# Shaping an antibody against a bacterial acylphosphatase

The target is a bacterial acylphosphatase: MKNLVADVSGIVQGVGFRYFVEQTAVQLGVDARADNMDDGTVHIVASGDEQRLLRLVELLRQGSRYSSVDHVDYTITDRCA

The starting binder is an antibody Fv, made of heavy-chain and light-chain variable domains: VH: QVQLQESGPGLVKPSETLSLTCTVSGFSVSGAHVHWVRQAPGKGLEWLGVIYGGRDIYYNTPFTSRLTISVDTSKNQFSLKLSSVTAADTAVYYCARSRLTALEHWGQGTLVTVSS VL: EIVLTQSPDFQSVTPKEKVTITCRASQSVLDLLHWYQQKPDQSPKLLIKHASTLHSGIPSRFSGSGSGTDFTLTINSLEAEDAATYYCQQTYRLPPTFGQGTKLEIK

In silico complex, binder last:
């Protein structure tokens, strides 16, 4: 069981991206929280199996229908906040 | 423009608590991640901990019992407290900002000497 | 914890030559490796993020390459102001860790 901390840049606020993250996490069987940041990025904290978390990152790079993802930056940890 | 500035006493006695403040401007406390990094004289960089978005705090494992990171959003200030210090804690202490994982902006650093 | 080993520890270099610094990780960090420059009595400055992306305001003579475990910082046509200590950093796993540093001096 691992944690993921990620930040996603691009056109990712106001375009359904947080909902996309939450639905994708449900489909993968991981827990996730997504928050809009004041700089226009989305901050994500997730927990689950490491391989599923890495799959989440891969899907975040594709983004939702109306989003444009420039970069996904992330860190894997054994610890919760 | 983004700025970070460390402040605090330059001399701390062994067994006491080192207390530092990082005052920030040019970004929202909730819009970035603030890290603490230290560097002993003539040595490399050592990551101490982070507060993500003014909210989620993670510490480097050796420091979990001695280190407290906190934020005061009304003052745009981050704080570091390191208890039970020894000479091994003598270092330049930096606060640094990331929006992604890389540390894009650094404070000037402040030297803290632990000595009787 | 992921250990980053830099090579060389120290190099004395001639202006206008090409300089290569390597960083090897004890396990894969994908492309989540960053390079910093630190001049004496100064704070570190970000040069390269995500292995190969040049940070805003950094001269184009700096470049980075690599992925997984093996990474390289290259300085094409070294300038006197590039005398500094260079650090790699991984952020793939907590704690983020730094290499031990590579000090460049000008002959």
């Amino acid at each position: 069981m691992k944690n993921l901390v990620a930040d996603v840049s691009g056109i990712v606020q106001g375009v359904g991206f947080r909902y996309f993250v939450e639905q994708t996490a449900v489909q993968l069987g991981v827990d996730a929280r997504a928050d809009n940041m004041d700089d226009g990025t989305v901050h994500i904290v997730a927990s689950g199996d490491e391989q599923r978390l890495l799959r989440l990152v891969e899907l975040l790079r594709q983004g939702s229908r109306y989003s444009s993802v420039d970069h996904v930056d992330y860190t894997i940890t054994d610890r919760c906040a | 423009q983004v700025q970070l500035q460390e402040s605090g006493p330059g001399l701390v006695k062994p067994s006491e608590t080192l207390s530092l403040t990082c005052t920030v401007s040019g970004f929202s406390v909730s819009g970035a991640h603030v890290h603490w990094v230290r560097q002993a004289p003539g040595k490399g960089l050592e990551w101490l901990g982070v507060i993500y978005g003014g909210r989620d705090i993670y510490y480097n494992t050796p420091f979990t019992s001695r280190l407290t990171i906190s934020v005061d959003t009304s003052k745009n200030q981050f704080s570091l407290k390191l208890s039970s210090v020894t000479a091994a804690d003598t270092a330049v202490y930096y606060c640094a900002r990331s929006r992604l994982t890389a540390l894009e902006h650094w404070g000037q650093g402040t030297l803290v000497t632990v000595s009787s | 914890e992921i250990v980053l080993t830099q090579s060389p520890d120290f190099q004395s270099v001639t202006p206008k030559e090409k300089v290569t610094i390597t960083c090897r990780a004890s396990q894969s960090v994908l492309d989540l490796l960053h390079w910093y420059q630190q001049k004496p009595d100064q704070s570190p400055k970000l040069l390269i993020k995500h292995a190969s992306t040049l940070h805003s305001g950094i001269p184009s003579r700096f470049s980075g390459s690599g992925s997984g475990t093996d990474f390289t910082l290259t300085i094409n046509s070294l300038e006197a102001e590039d005398a500094a200590t260079y650090y790699c950093q991984q952020t793939y796993r907590l704690p983020p860790t730094f290499g031990q540093g590579t000090k460049l001096e000008i002959k």

The site lies mostly on the target's beta strands, spanning V5 to S9, alternating residues from R33 to V45, and much of H71 to T77. Loop residues D38, D39 and R79 to A81 border it. Numbering runs sequentially along each chain and follows no antibody scheme.

All structures and binding outcomes here are computed, not measured. Each design modifies the best one so far, called the working design, and is compared with it.

## 1. Light-chain L94Y

This substitution puts a larger, aromatic side chain in CDR-L3, the third light-chain binding loop. The starting antibody has no reliable placement on the target, so the leucine's contacts are unknown. What L94Y produces is weaker predicted binding. The variant cannot be placed reliably either, and the working design stays as it is.

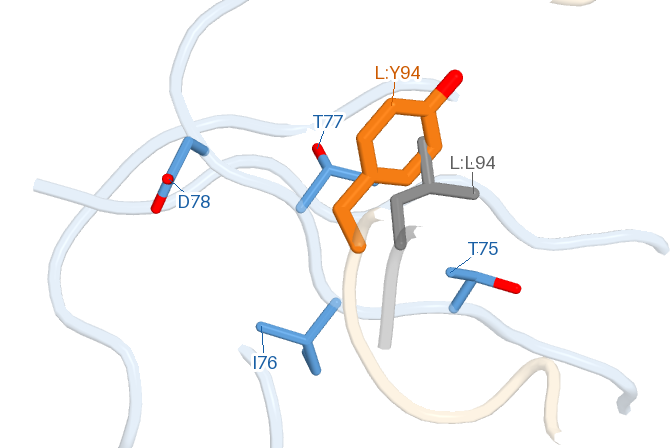
Light-chain L94Y near target T75 to D78, with the old side chain in gray, the new one in orange and target residues in blue. These views use one predicted model apiece and draw its polar contacts as dashes; some don't hold up in repeat predictions, and the text doesn't count them.

## 2. Heavy-chain Y59F

A CDR-H2 tyrosine with no established partners loses its hydroxyl. Against the target, Y59F makes for an essentially unchanged binder in the prediction. The hydroxyl seems to matter little while the pose is unsettled, and Y59 stays.

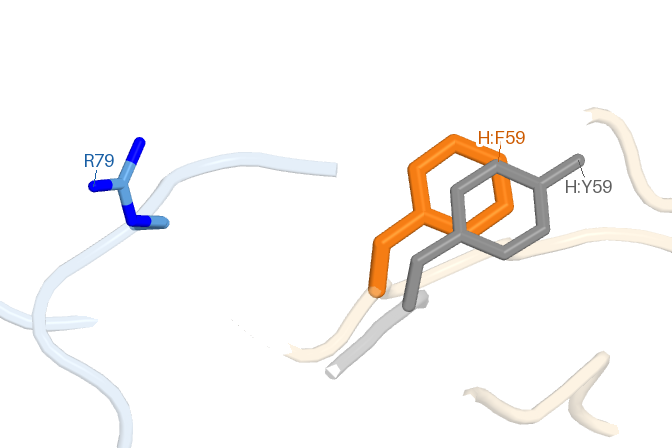
Heavy-chain Y59F with target R79.

## 3. Heavy-chain G31R/I57Q

A CDR-H1 glycine becomes a long, charged arginine, and a CDR-H2 isoleucine becomes polar glutamine. Neither original has known contacts. For this variant, we'd expect binding to be weaker than the working design's. The two effects cannot be separated, and both substitutions are dropped.

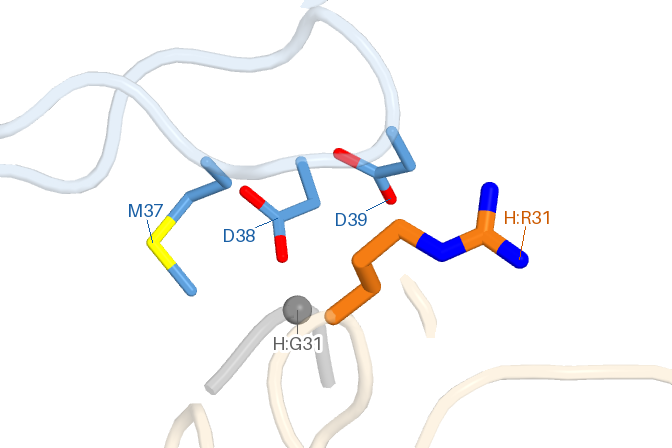
Heavy-chain G31R with target M37, D38 and D39.

## 4. Heavy-chain Y52R

Here a CDR-H2 aromatic ring, its partners uncertain, gives way to a flexible, positive side chain. Predicted binding by the Y52R variant trails that of the working design. No trustworthy pose is available to explain why, and the tyrosine remains.

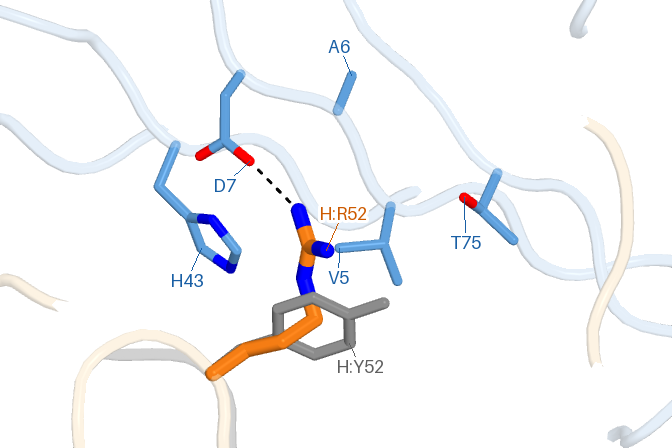
Heavy-chain Y52R with target V5, A6, D7, H43 and T75.

## 5. Light-chain R93S

Serine removes the charge and most of the length of a CDR-L3 arginine whose contacts are unresolved. What R93S produces is weaker modelled binding. Either property could matter, but the docking is too uncertain to say. R93 stays.

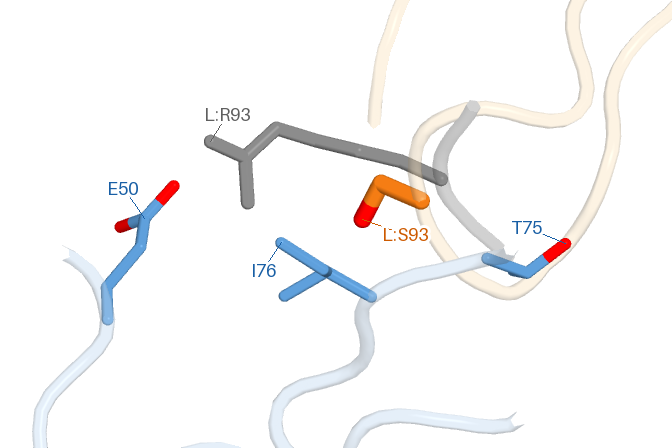
Light-chain R93S with target E50, T75 and I76.

## 6. Light-chain R93K

Lysine keeps the same arginine's charge while replacing its flat guanidinium group with an amine. Against the target, R93K is predicted to make for a worse binder and is set aside. Taken with serine, this suggests that charge alone cannot stand in for arginine, although there are no dependable contacts to confirm it.

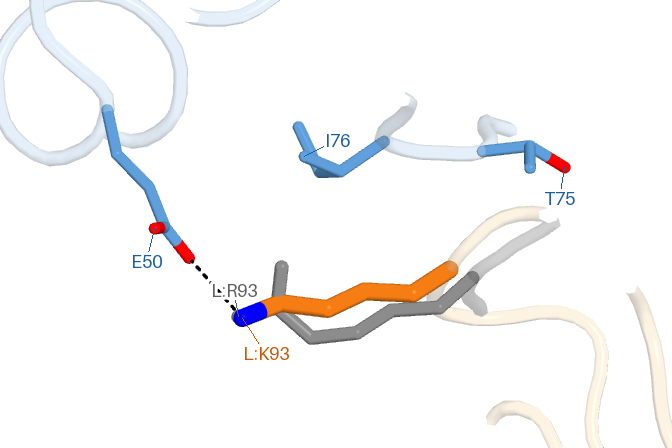
Light-chain R93K with target E50, T75 and I76.

## 7. Heavy-chain D56R/light-chain L94W

This design reverses a charge in CDR-H2 and adds a bulky ring to CDR-L3, both at positions without assigned contacts. For this variant, we'd expect weaker binding than the working design's. The pose remains unclear, so neither substitution can take the blame alone, and neither is kept.

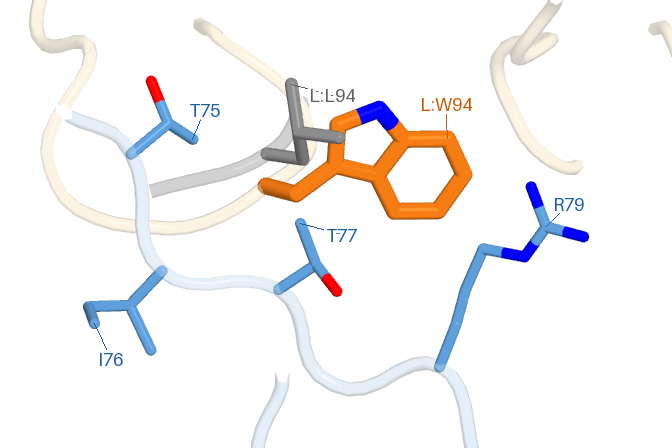
Light-chain L94W with target T75, I76, T77 and R79.

## 8. Light-chain R93G/L94I

Two CDR-L3 neighbours with uncertain partners change together, one to flexible glycine and the other to beta-branched isoleucine. Computed binding by this variant falls short of the working design's. The loop may prefer its original shape, though the structure is too doubtful to show that. Both original residues remain.

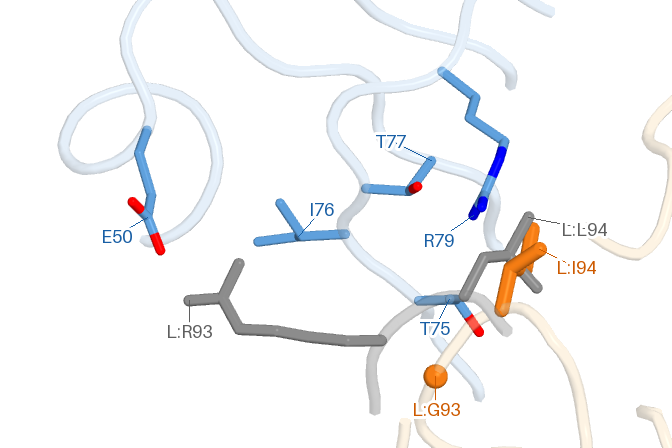
Light-chain R93G/L94I with target E50, T75, I76, T77 and R79.

## 9. Heavy-chain Y52D

The CDR-H2 tyrosine, still without known contacts, becomes a short, negative aspartate. What Y52D produces is weaker predicted binding, again with no settled pose. Since both charges fare worse here, the uncharged ring may be what matters, and Y52 is retained.

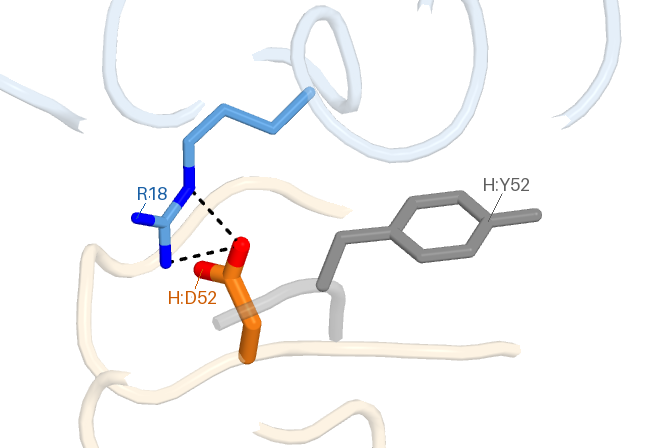
Heavy-chain Y52D with target R18, the old binder overlaid on the new pose.

## 10. Heavy-chain T101R

A small CDR-H3 threonine, also without known contacts, becomes a long, positive arginine. Against the target, T101R makes for a better predicted binder, and it becomes the working design.

The complex now has a credible pose. Heavy-chain R101 forms a salt bridge with target D7 and hydrogen bonds with T75 and the backbone of V5 and D73, while resting against V5, D73 and Y74. Arginine probably suits this spot because it can reach across neighbouring strands, matching an acid and donating hydrogen bonds at distances threonine cannot span.

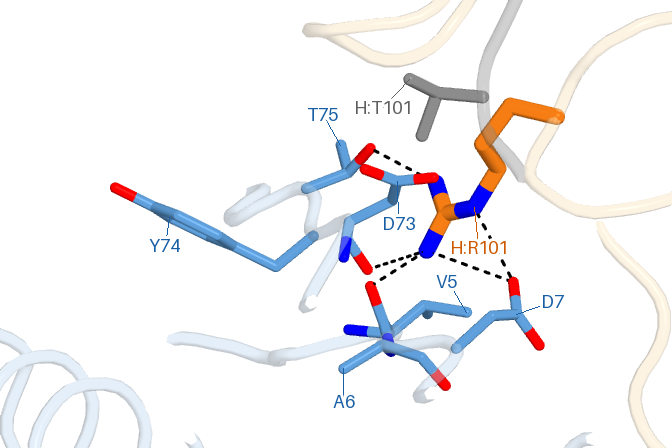
Heavy-chain T101R with target V5 to D7 and D73 to T75.

## 11. Light-chain L32R

In CDR-L1, L32 lies against target D73, and arginine now takes its place. For the L32R variant, we'd expect binding to be far stronger than the working design's, so it is carried forward.

The arginine still touches target D73, adding a salt bridge to it and a hydrogen bond to the V72 backbone. Giving that acid a charged partner in place of a hydrocarbon probably helps, despite the nearby positive charge of target R61. Elsewhere, heavy-chain Y58 and L100 gain contact with target R79 and H71 respectively, while heavy-chain H33 loses a hydrogen bond to target H43.

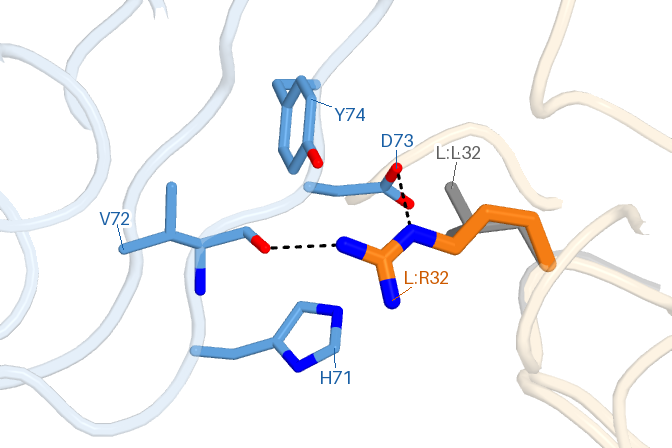
Light-chain L32R with target H71, V72, D73 and Y74.

## 12. Light-chain R32G/Y92F

Glycine removes the arginine that pairs with target D73, bonds to V72 and sits near R61. Phenylalanine replaces light-chain Y92, which leans on target Y74 and hydrogen bonds through its backbone to T75. Predicted binding by this variant surpasses that of the working design, and both substitutions are adopted.

Light-chain F92 preserves the tyrosine's contacts, while G32 makes no consistent contact. Light-chain L30 now meets target Y74, and light-chain H50 settles against target D73. Removing the arginine may relieve repulsion and let its neighbours approach, though this pair alone cannot assign credit. There are apparent costs too: light-chain D31 comes near the like-charged target D73, and heavy-chain S28, L100 and R101 give up some contact.

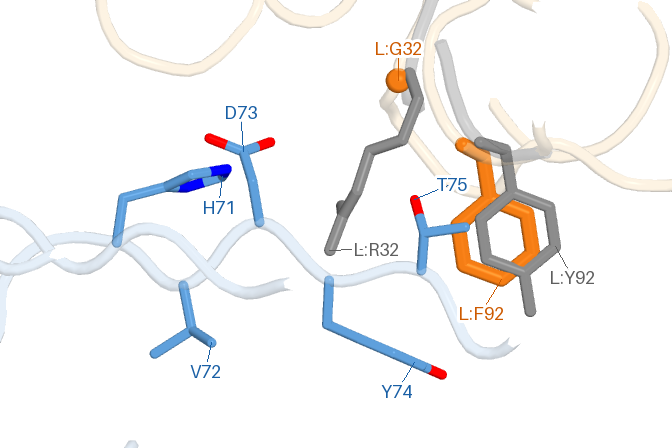
Light-chain R32G/Y92F with target H71 to T75.

## 13. Heavy-chain R101N/light-chain H50D

Asparagine replaces the arginine that engages target V5, D7, D73 and T75. Aspartate replaces the CDR-L2 histidine that touches target H71 and hydrogen bonds to D73. What the pair produces is weaker modelled binding, and it is discarded.

Heavy-chain N101 manages only a hydrogen bond to the target's Y74 backbone, and light-chain D50 puts negative charge beside target D73. Both the lost D7 salt bridge and the new repulsion plausibly contribute.

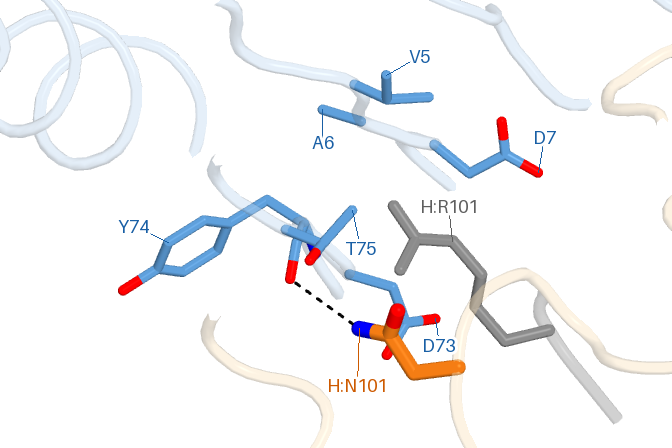
Heavy-chain R101N with target V5 to D7 and D73 to T75.

## 14. Heavy-chain R101D/light-chain H50R

The arginine paired with target D7 now becomes aspartate, and the histidine beside target H71 and D73 becomes arginine. Against the target, this makes for a far worse binder in the prediction, leaving the working design unchanged.

Light-chain R50 keeps contact with target H71 and forms a salt bridge with D73. Heavy-chain D101, however, loses the arginine's network and brings its own negative charge near that same acid. The new salt bridge apparently cannot compensate, although neither substitution is tested alone.

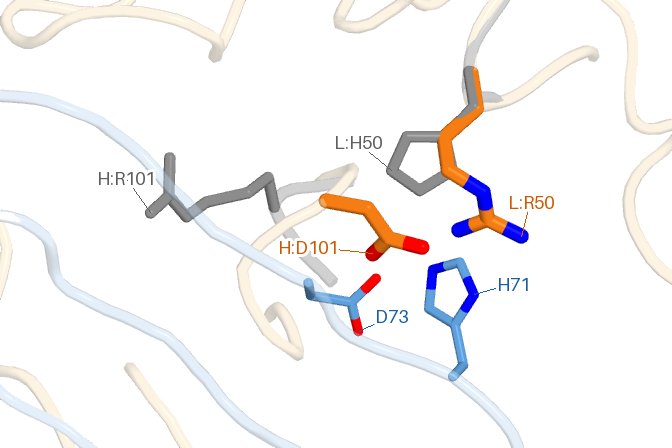
Heavy-chain R101D/light-chain H50R with target H71 and D73, the old binder overlaid on the new pose.

## 15. Heavy-chain D56E

In CDR-H2, D56 forms a salt bridge with target R33 and touches A81. Glutamate extends it by one methylene. For the D56E variant, we'd expect binding on par with the working design's, and D56 stays.

The glutamate keeps those interactions, hydrogen bonds to target H43 and reaches V45. Meanwhile, heavy-chain R99 trades its salt bridge with target D39 for a bond to that residue's backbone and contact with T41. The gains and losses may simply cancel.

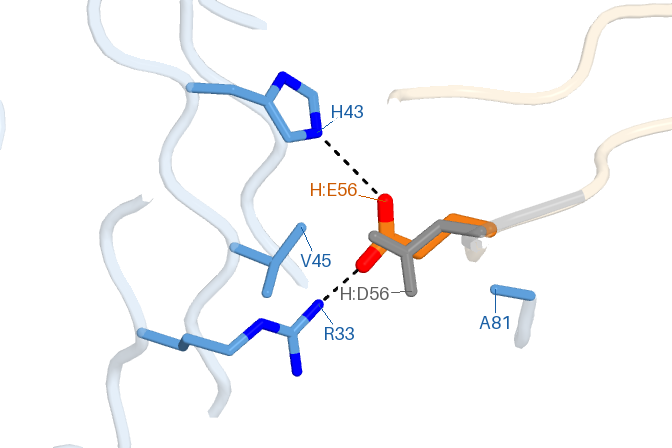
Heavy-chain D56E with target R33, H43, V45 and A81.

## 16. Light-chain P95Y

Tyrosine replaces a CDR-L3 proline that only grazes target R79. Computed binding by the P95Y variant trails that of the working design, so the proline remains.

The tyrosine lies against target R79 and hydrogen bonds to it. However, heavy-chain Y59 loses its backbone bond to that arginine, heavy-chain R99 loses its salt bridge with target D39, and light-chain L94 parts from target T75. Proline probably holds the loop in a shape that serves the wider interface.

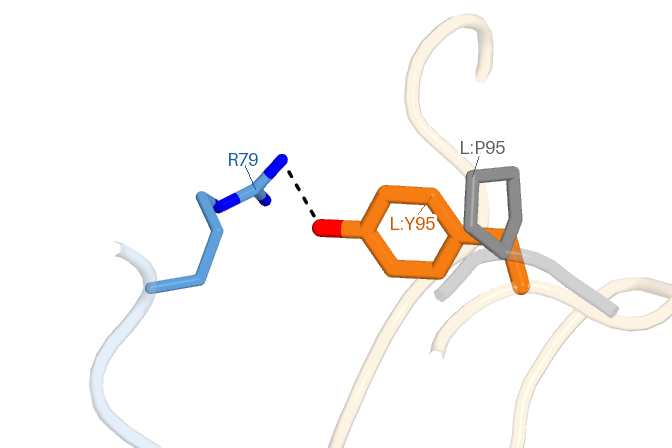
Light-chain P95Y with target R79.

## 17. Heavy-chain Y58M/light-chain F92Y

Methionine replaces a CDR-H2 tyrosine nestled against target V5, R79 and A81. Light-chain F92, which contacts target Y74 and T75, regains its hydroxyl. What these substitutions produce is weaker predicted binding, and neither is kept.

Heavy-chain M58 still touches target V5 and A81 but misses R79, whereas light-chain Y92 keeps the same contacts. That makes the loss of a broad ring against the target arginine the likelier cause.

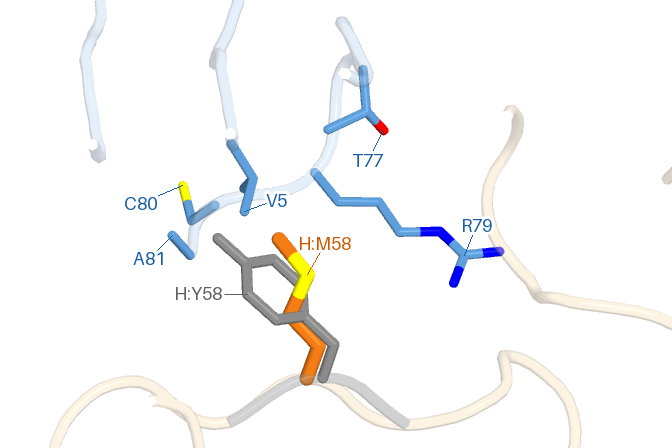
Heavy-chain Y58M with target V5, T77, R79, C80 and A81.

## 18. Light-chain F92Y

Here the only change is the hydroxyl on light-chain F92, whose ring meets target Y74 and whose backbone bonds to T75. Against the target, F92Y is predicted to make for a roughly unchanged binder, and F92 stays.

The tyrosine adds a hydrogen bond to target Y74, while heavy-chain T61 loses one to target R79. This near neutrality suggests that heavy-chain Y58M drives the loss in design 17, and light-chain R32G the gain in design 12.

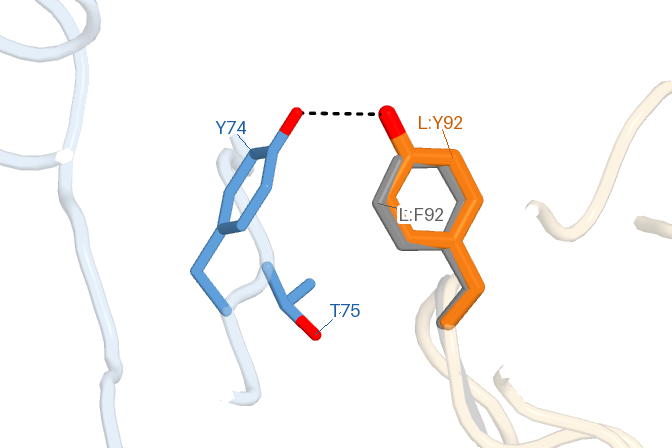
Light-chain F92Y with target Y74 and T75.

## What this target wants from a binder

The best overall is design 12, carrying heavy-chain T101R and light-chain L32G/Y92F relative to the start. It has a confidently modelled interface and is predicted to bind far better than the starting antibody.

Its sequence is: VH: QVQLQESGPGLVKPSETLSLTCTVSGFSVSGAHVHWVRQAPGKGLEWLGVIYGGRDIYYNTPFTSRLTISVDTSKNQFSLKLSSVTAADTAVYYCARSRLRALEHWGQGTLVTVSS VL: EIVLTQSPDFQSVTPKEKVTITCRASQSVLDGLHWYQQKPDQSPKLLIKHASTLHSGIPSRFSGSGSGTDFTLTINSLEAEDAATYYCQQTFRLPPTFGQGTKLEIK

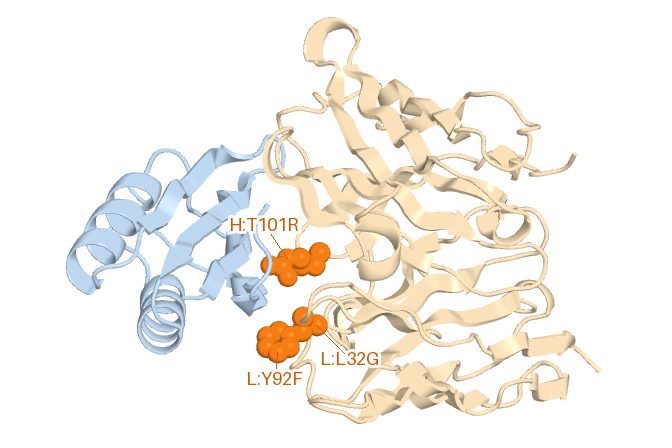
The whole final complex, with the target in pale blue, the binder in pale orange and side chains that differ from the start as orange spheres.

Most clearly, the predictions favor arginine at heavy-chain position 101, where a long, positive hydrogen bond donor reaches target D7 and the strand backbones. Beside target D73, light-chain position 32 does better with arginine than leucine, and apparently better still with glycine, which may make room for light-chain L30 and H50.

The models also favor aromatic rings around this centre: heavy-chain Y52 against target V5 and H43, heavy-chain Y58 against target V5, R79 and A81, and either phenylalanine or tyrosine at light-chain position 92 against target Y74. Leucines at heavy-chain 100 and light-chain 94 add packing. Heavy-chain R55, D56 and R99 supply opposite charges for target D35, R33 and D39 respectively, with either acid serving at position 56.

The predictions argue against adding acids near target D73, replacing heavy-chain Y52 with a charged residue, and disturbing light-chain R93, L94 or P95, though several of those comparisons rest on uncertain poses. They favor judging each substitution by the whole interface, since a side chain can gain contacts of its own while costing its neighbours theirs.